# Fitting a nanobody to an Alternaria EthD domain

The surface at issue belongs to an EthD domain-containing protein from Alternaria, where a helical stretch lies beside a β-strand. It offers a binder greasy methionine and leucine side chains, mixed with polar and charged groups.

Target: MPGATAIVLYPRKEGSTFDKEYYLKTHMPLAMKHWGPHGLKSYAVSELSADGPYSISSVMEFDSQEAVGKAMQDPGTKEIMDDVKNFTNSEPILVHGNIIGTS

Starting nanobody: QLQLVESGGGLVQAGGSLRLSCTASGSTWIMGWFRQGPGKEREFVASIDVEGGSTYYVDSVKGRFTISRDNAKNTLYLQMNSLKSEDTAVYYCAAISFVNGYLRFHWGKGTRVTVSS

Here is the predicted structure of the unmutated complex.
Amino acid sequence: MPGATAIVLYPRKEGSTFDKEYYLKTHMPLAMKHWGPHGLKSYAVSELSADGPYSISSVMEFDSQEAVGKAMQDPGTKEIMDDVKNFTNSEPILVHGNIIGTS
Amino acid sequence: QLQLVESGGGLVQAGGSLRLSCTASGSTWIMGWFRQGPGKEREFVASIDVEGGSTYYVDSVKGRFTISRDNAKNTLYLQMNSLKSEDTAVYYCAAISFVNGYLRFHWGKGTRVTVSS
Repeated sequence: MPGATAIVLYPRKEGSTFDKEYYLKTHMPLAMKHWGPHGLKSYAVSELSADGPYSISSVMEFDSQEAVGKAMQDPGTKEIMDDVKNFTNSEPILVHGNIIGTS
Repeated sequence: QLQLVESGGGLVQAGGSLRLSCTASGSTWIMGWFRQGPGKEREFVASIDVEGGSTYYVDSVKGRFTISRDNAKNTLYLQMNSLKSEDTAVYYCAAISFVNGYLRFHWGKGTRVTVSS
């Protein structure tokens, strides 16, 4: 069954901050609340290596690319996006695509 | 820089109809309408996907408002029928753009709708 991945990346810049506890305890549950009904199945949050250009990633698995689009339509998506200022001053990047293989 | 320009607001009697338009300066992914009544936070009204087939509405406008889009003209519409005094608000066009991995939420300047009794 095809699914989709959506990956959020938070750039590492001089002066950037990230409240990991808030993200895990508040922001990601907020995302699951609004996007779970649209096919967000799971997420994994990683603290990325210090030498790289990104500090935090969130890898989300959705039922399909169509599900990603429907999640973005949800009225709660504005709430999720507005919440970013409460845990970081970094502007996230989103990439997404179809899953073409698993093990 | 994506710009959203609303038009079609005005004064209308309760029970009347009004059609709002919003022209985008470029391509968008998701579009929608929000509104802000006096002394209230901006609230969701309706949204529509890029293909125009999937729509969402807040319960208070279901059956009365219809959202649509014309991608050839980069234009979003809101047909508002059976207007009530509660619908009085500044209506904002909203869009999500997705360019080079950046997901941005964009707002128009708003257009005022006043529903008189």

All structures and outcomes here are computed, so every effect on binding is a prediction and not a measurement. Numbering is sequential along each chain, with no antibody scheme. Each round changes the best binder so far, called the reference.

## Around the three binding loops

Q: The starting binder has no reliable placement on the target, so its R104 and F105 have no assignable partners. Does R104T/F105D lose or gain predicted affinity?

A: It loses affinity in the model. The variant is also unplaced, so contacts cannot say why.

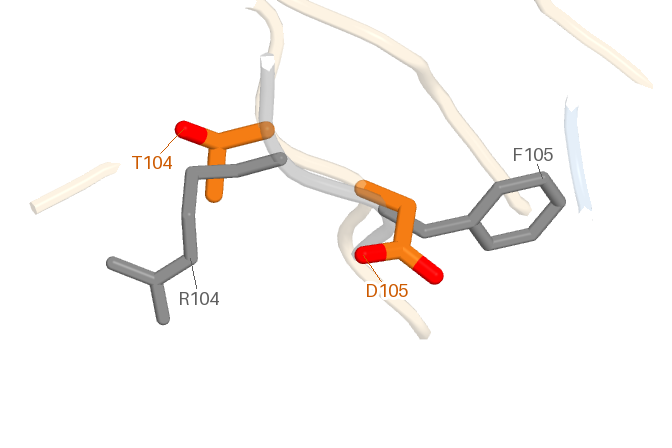
R104T/F105D, with the old binder laid onto the new pose, old side chains gray and new ones orange; target residues, blue in close-ups, are too distant to draw. In every panel, a dashed line is a polar contact in that particular model; the description keeps to bonds found in a majority of the models.

Q: Binder W29 and D49 likewise have no defined partners. Does W29R/D49L tighten or loosen the modelled complex?

A: It loosens it. Placement stays uncertain, and either change could be responsible.

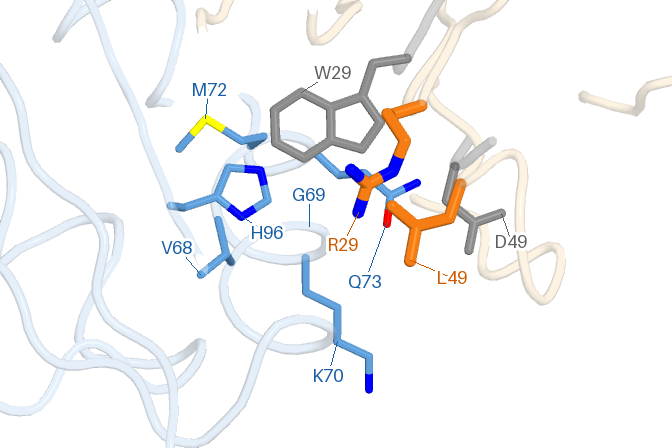
W29R/D49L beside target V68, G69, M72, Q73 and H96.

Q: Would S47H/G101Y, enlarging two small residues with no established contacts, be a step backward?

A: Yes, predicted binding worsens, with no trustworthy geometry to explain it.

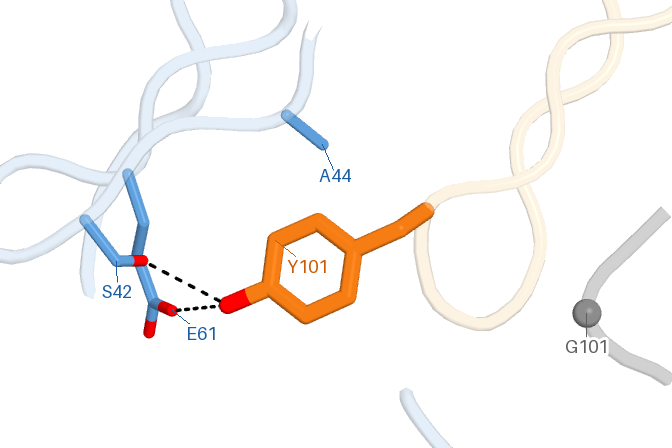
G101Y near target S42, A44 and E61, with the old binder laid onto the new pose.

Q: With the partners of binder W29 and I30 unknown, how would you describe the impact of W29Y/I30V?

A: Negative, the model suggests. Both changes are conservative, but the docking remains too uncertain to interpret.

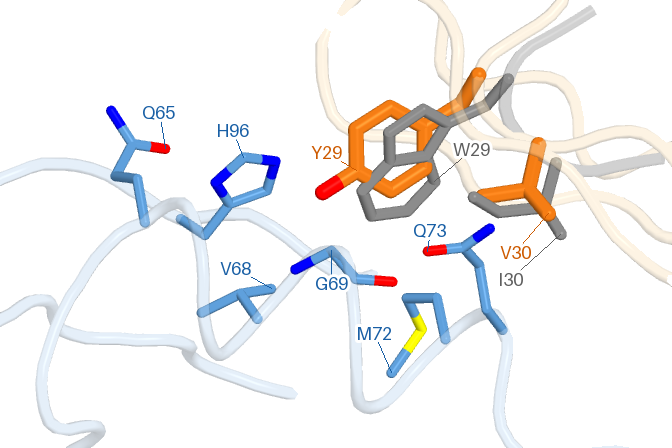
W29Y/I30V beside target V68, M72, Q73 and H96.

Q: Does S54G/T55N, replacing two hydroxyl side chains with no known partners, compromise recognition?

A: No, predicted recognition is about the same. The binder is still unplaced, and the start remains the reference.

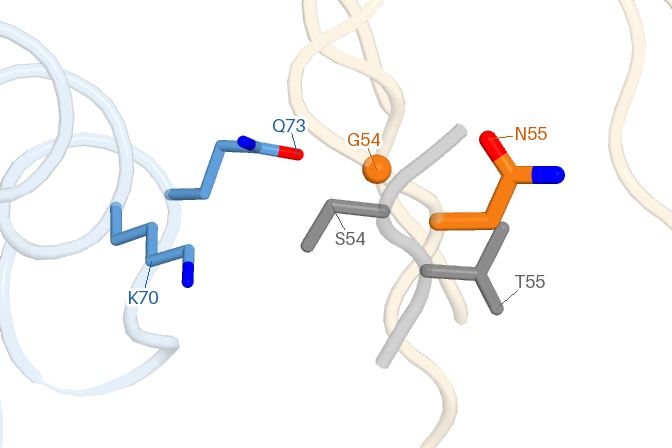
S54G/T55N near target K70 and Q73.

Q: Binder L103 has no assignable contact either. Can you tell me whether L103W loses or gains affinity?

A: Neither, by prediction, so it is not kept. The tryptophan does settle against target M81 and L94, without evident benefit.

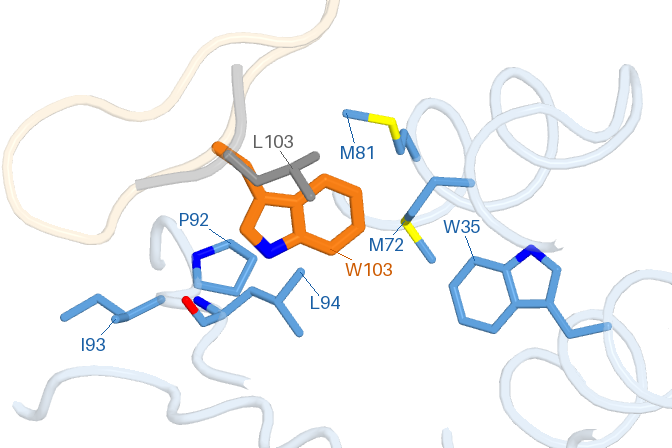
L103W among target W35, M72, M81 and L94.

Q: Does D49L/Y102A, again at residues without settled partners, tighten or loosen the modelled complex?

A: It tightens it and becomes the reference. Binder L49 lies against target G69 and Q73, and binder A102 against target E91. Leucine may suit the helix face better than a charged aspartate, or removing tyrosine may relieve crowding. Neither change earns the credit alone.

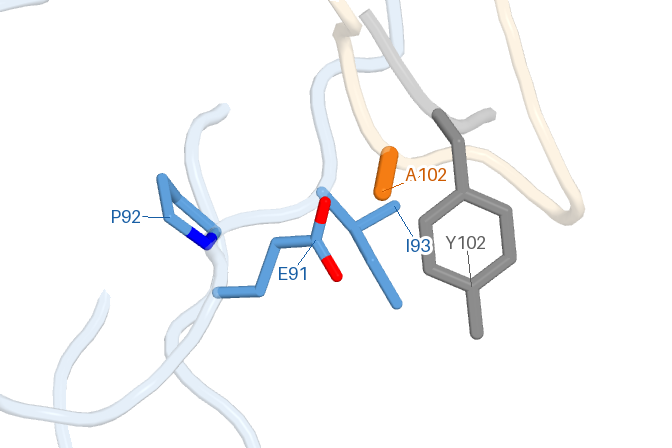
Y102A beside target E91, P92 and I93.

## The helical face and its borders

Q: Binder G52 makes no steady target contact. Would G52S be a step backward?

A: No, the prediction is more like standing still, and glycine stays. The serine grazes target E66, while binder S54 loses a hydrogen bond to target Q73.

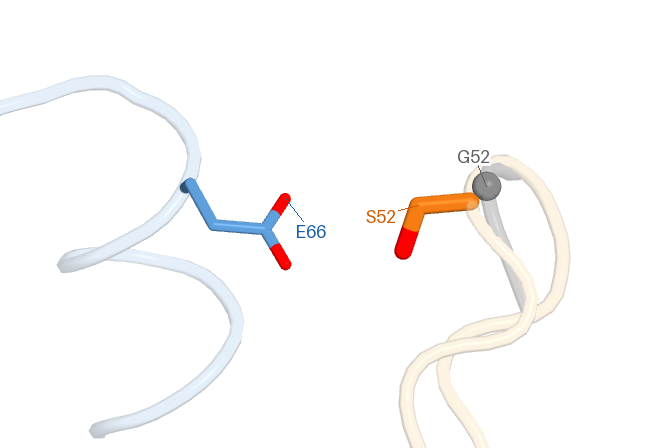
G52S near target E66.

Q: Binder W29 spans target V68, G69, M72, L94 and H96, while L49 meets target G69 and Q73. What is the impact of W29F/L49S?

A: Strongly negative in the model, and reliable docking is lost. A smaller ring and a small polar residue probably give up too much nonpolar contact, though their shares are unknown.

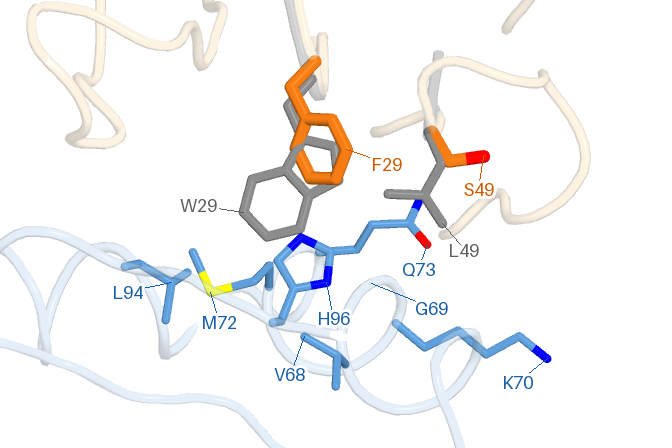
W29F/L49S laid onto the earlier pose, near target G69, M72, Q73, L94 and H96.

Q: Binder I96 only brushes target M72 and M81. Does I96Y compromise recognition?

A: No, predicted recognition is essentially unaffected, and isoleucine stays. Tyrosine presses on target M72, but binder F34 and L103 lose their packing against target K78 and L94 respectively, and binder S54 loses a hydrogen bond to target Q73. Gains and losses may cancel.

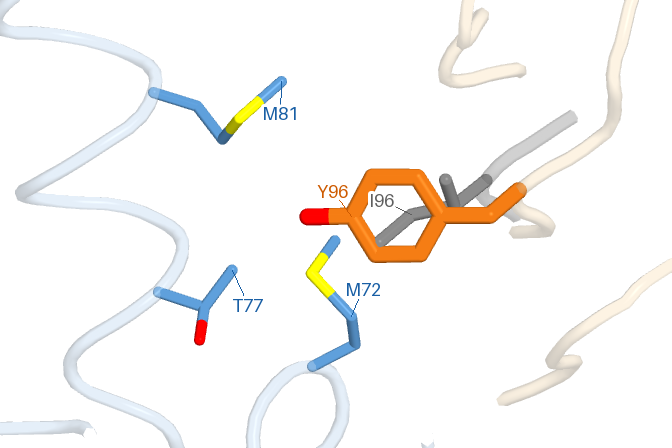
I96Y beside target M72, T77 and M81.

Q: Binder Y56 rests on target P75, and binder R104 forms a salt bridge with target E91. Does Y56G/R104K lose or gain affinity?

A: It loses predicted affinity, along with a dependable placement. Glycine cannot replace a ring lying against proline, and lysine keeps arginine's charge but not its reach. Either could matter.

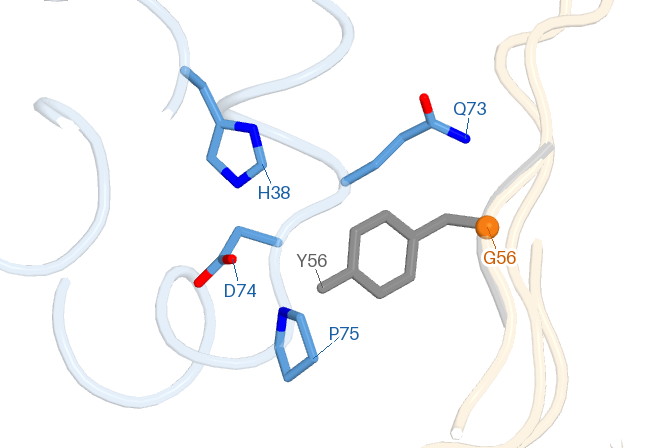
Y56G laid onto the earlier pose, near target Q73, D74 and P75.

## Where helix meets strand

Q: Binder I30 touches target M72 and Q73, and binder G101 shares a backbone hydrogen bond with target L94. Does I30V/G101S tighten or loosen the modelled complex?

A: It tightens it greatly, and both changes join the reference. V30 keeps the same partners, while S101 keeps the backbone bond and adds contact with target I93. Serine may steady the loop against the strand, but valine's contribution cannot be separated.

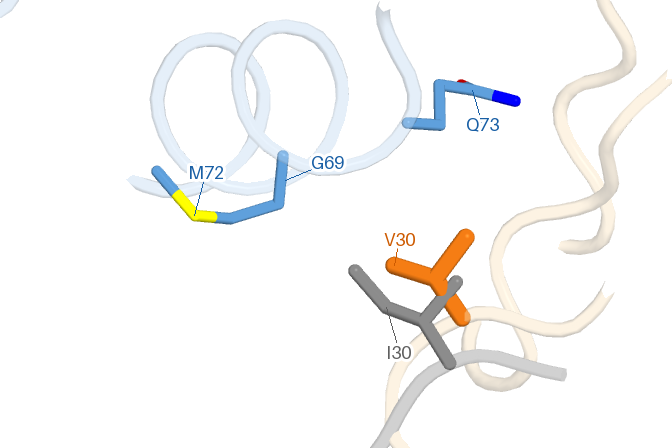
I30V beside target G69, M72 and Q73.

Q: Given that serine's contacts with target I93 and L94, would S101N be a step backward?

A: No, predicted binding stands still, and serine stays. Asparagine makes the same contacts, suggesting that its extra length adds little.

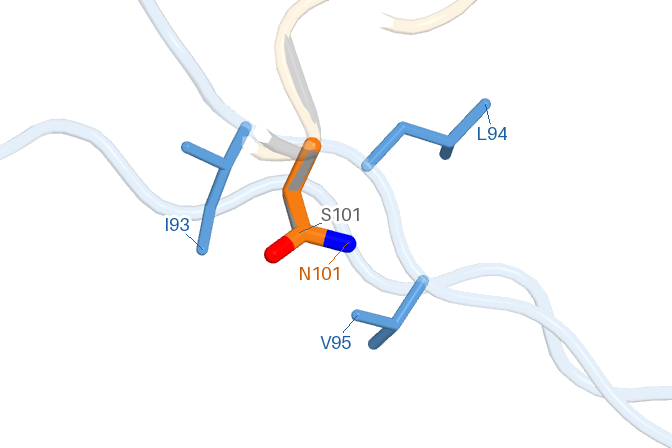
S101N alongside target I93, L94 and V95.

Q: Binder L103 leans on target L94. How would you describe the impact of L103F?

A: Negative, by prediction. The ring also reaches target M81, and binder F98 gains target H96, but binder A102 loses target E91. Since tryptophan brings no gain in its earlier round either, aromatic bulk here may cost at least as much in loop fit as it adds in contact.

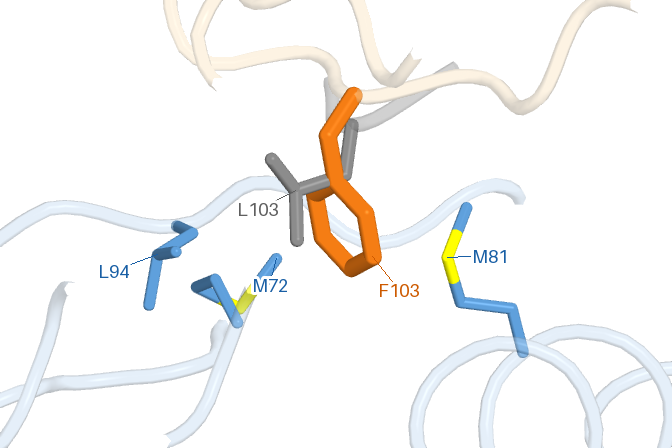
L103F among target M72, M81 and L94.

## The flanks of the interface

Q: Binder S47 hydrogen-bonds to the backbone of target Q73, and binder S54 bonds to that residue through both backbone and side chain. Does S47Y/S54G compromise recognition?

A: Yes, severely in the model, and the binder no longer docks convincingly. Tyrosine may crowd the site, while glycine removes a bonding hydroxyl.

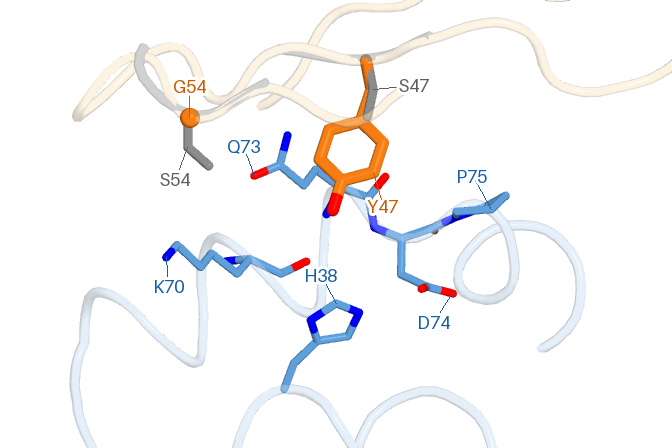
S47Y/S54G laid onto the earlier pose, near target K70, Q73, D74 and P75.

Q: Binder L49 covers target G69, and binder F105 lies against target K78 and M81. Does L49D/F105L lose or gain affinity?

A: It loses a great deal of predicted affinity, and its placement becomes uncertain. Burying a carboxylate against the helix is plausibly costly, though the missing aromatic ring could matter too.

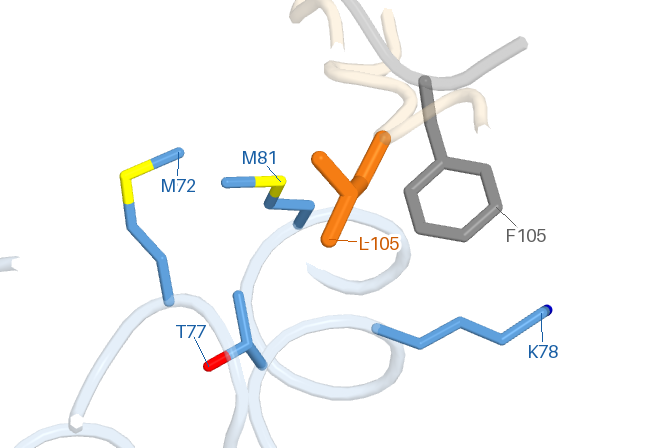
F105L near target M72, T77, K78 and M81.

Q: With binder S54 bonded to target Q73, and binder F105 against target K78 and M81, does S54D/F105W tighten or loosen the modelled complex?

A: It loosens it sharply. W105 keeps the same partners. D54 gains a salt bridge with target K70, but loses the side-chain bond to Q73 and approaches the target's negatively charged E66. Elsewhere some packing is gained, while binder F98 leaves target L94. Repulsion, the lost bond or tryptophan's bulk may outweigh the additions.

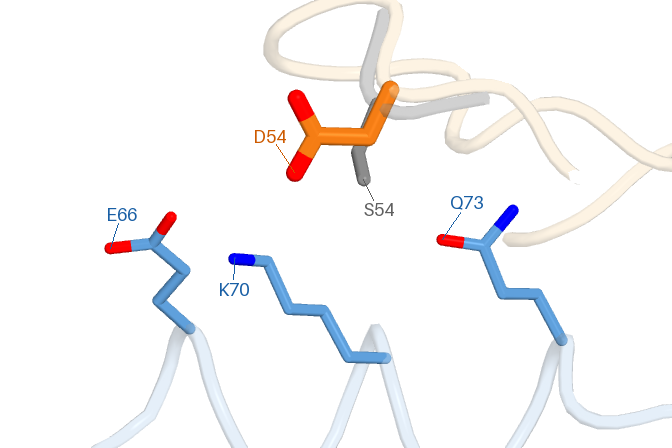
S54D among target E66, K70 and Q73.

Q: Binder A102 touches target E91. Would A102R be a step backward?

A: No, it is a predicted step forward, and it is kept. Arginine lies along target E91 and I93 and forms a salt bridge with E91, so complementary charge is a likely reason. Packing also shifts: binder L103 gains target M72 and M81, binder F98 gains target H96, and binder F105 releases M81.

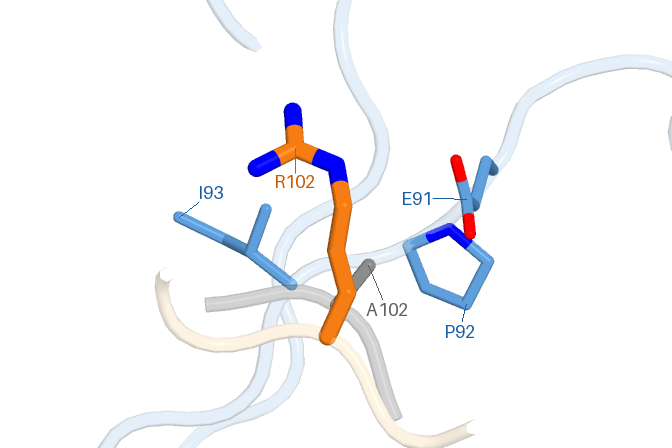
A102R beside target E91, P92 and I93.

## The whole interface

The best design carries I30V/D49L/G101S/Y102R. It is predicted to bind far better than the start, with a confidently modelled interface.

Final nanobody: QLQLVESGGGLVQAGGSLRLSCTASGSTWVMGWFRQGPGKEREFVASILVEGGSTYYVDSVKGRFTISRDNAKNTLYLQMNSLKSEDTAVYYCAAISFVNSRLRFHWGKGTRVTVSS

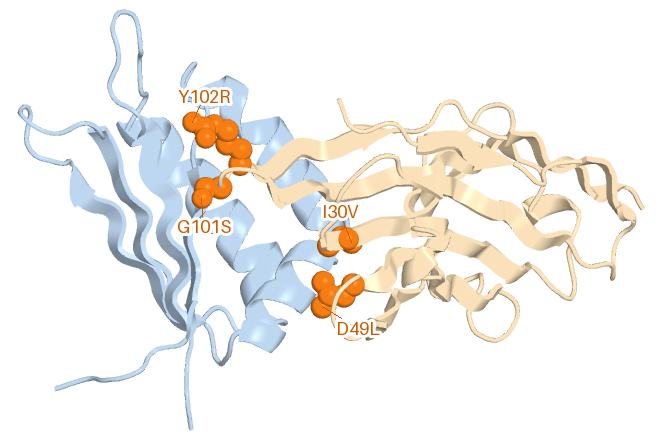
The final complex, with the target pale blue, the binder pale orange and side chains that differ from the start as orange spheres.

The predictions favor a nonpolar center over target M72, M81 and L94, supplied by binder W29, V30, F98 and L103. Along the helical stretch, they favor leucine at binder position 49 against target G69, and small hydroxyl side chains at 47 and 54 bonding to target Q73. Binder aromatics F44 and Y56 cover target P75, while F105 and W107 cover target K78.

At the strand, they favor serine or asparagine at binder position 101, its backbone bonded to target L94, and arginines at 102 and 104 facing target E91. Only the gain from alanine to arginine at 102 is isolated by a single change.

They disfavor phenylalanine at 103. With less certainty, because these changes come in pairs, they also disfavor replacing W29, putting aspartate at 49 or 54, enlarging S47, and removing the rings at 56 or 105. Extra bulk at 96 or 103 reaches more of the target locally without improving predicted binding.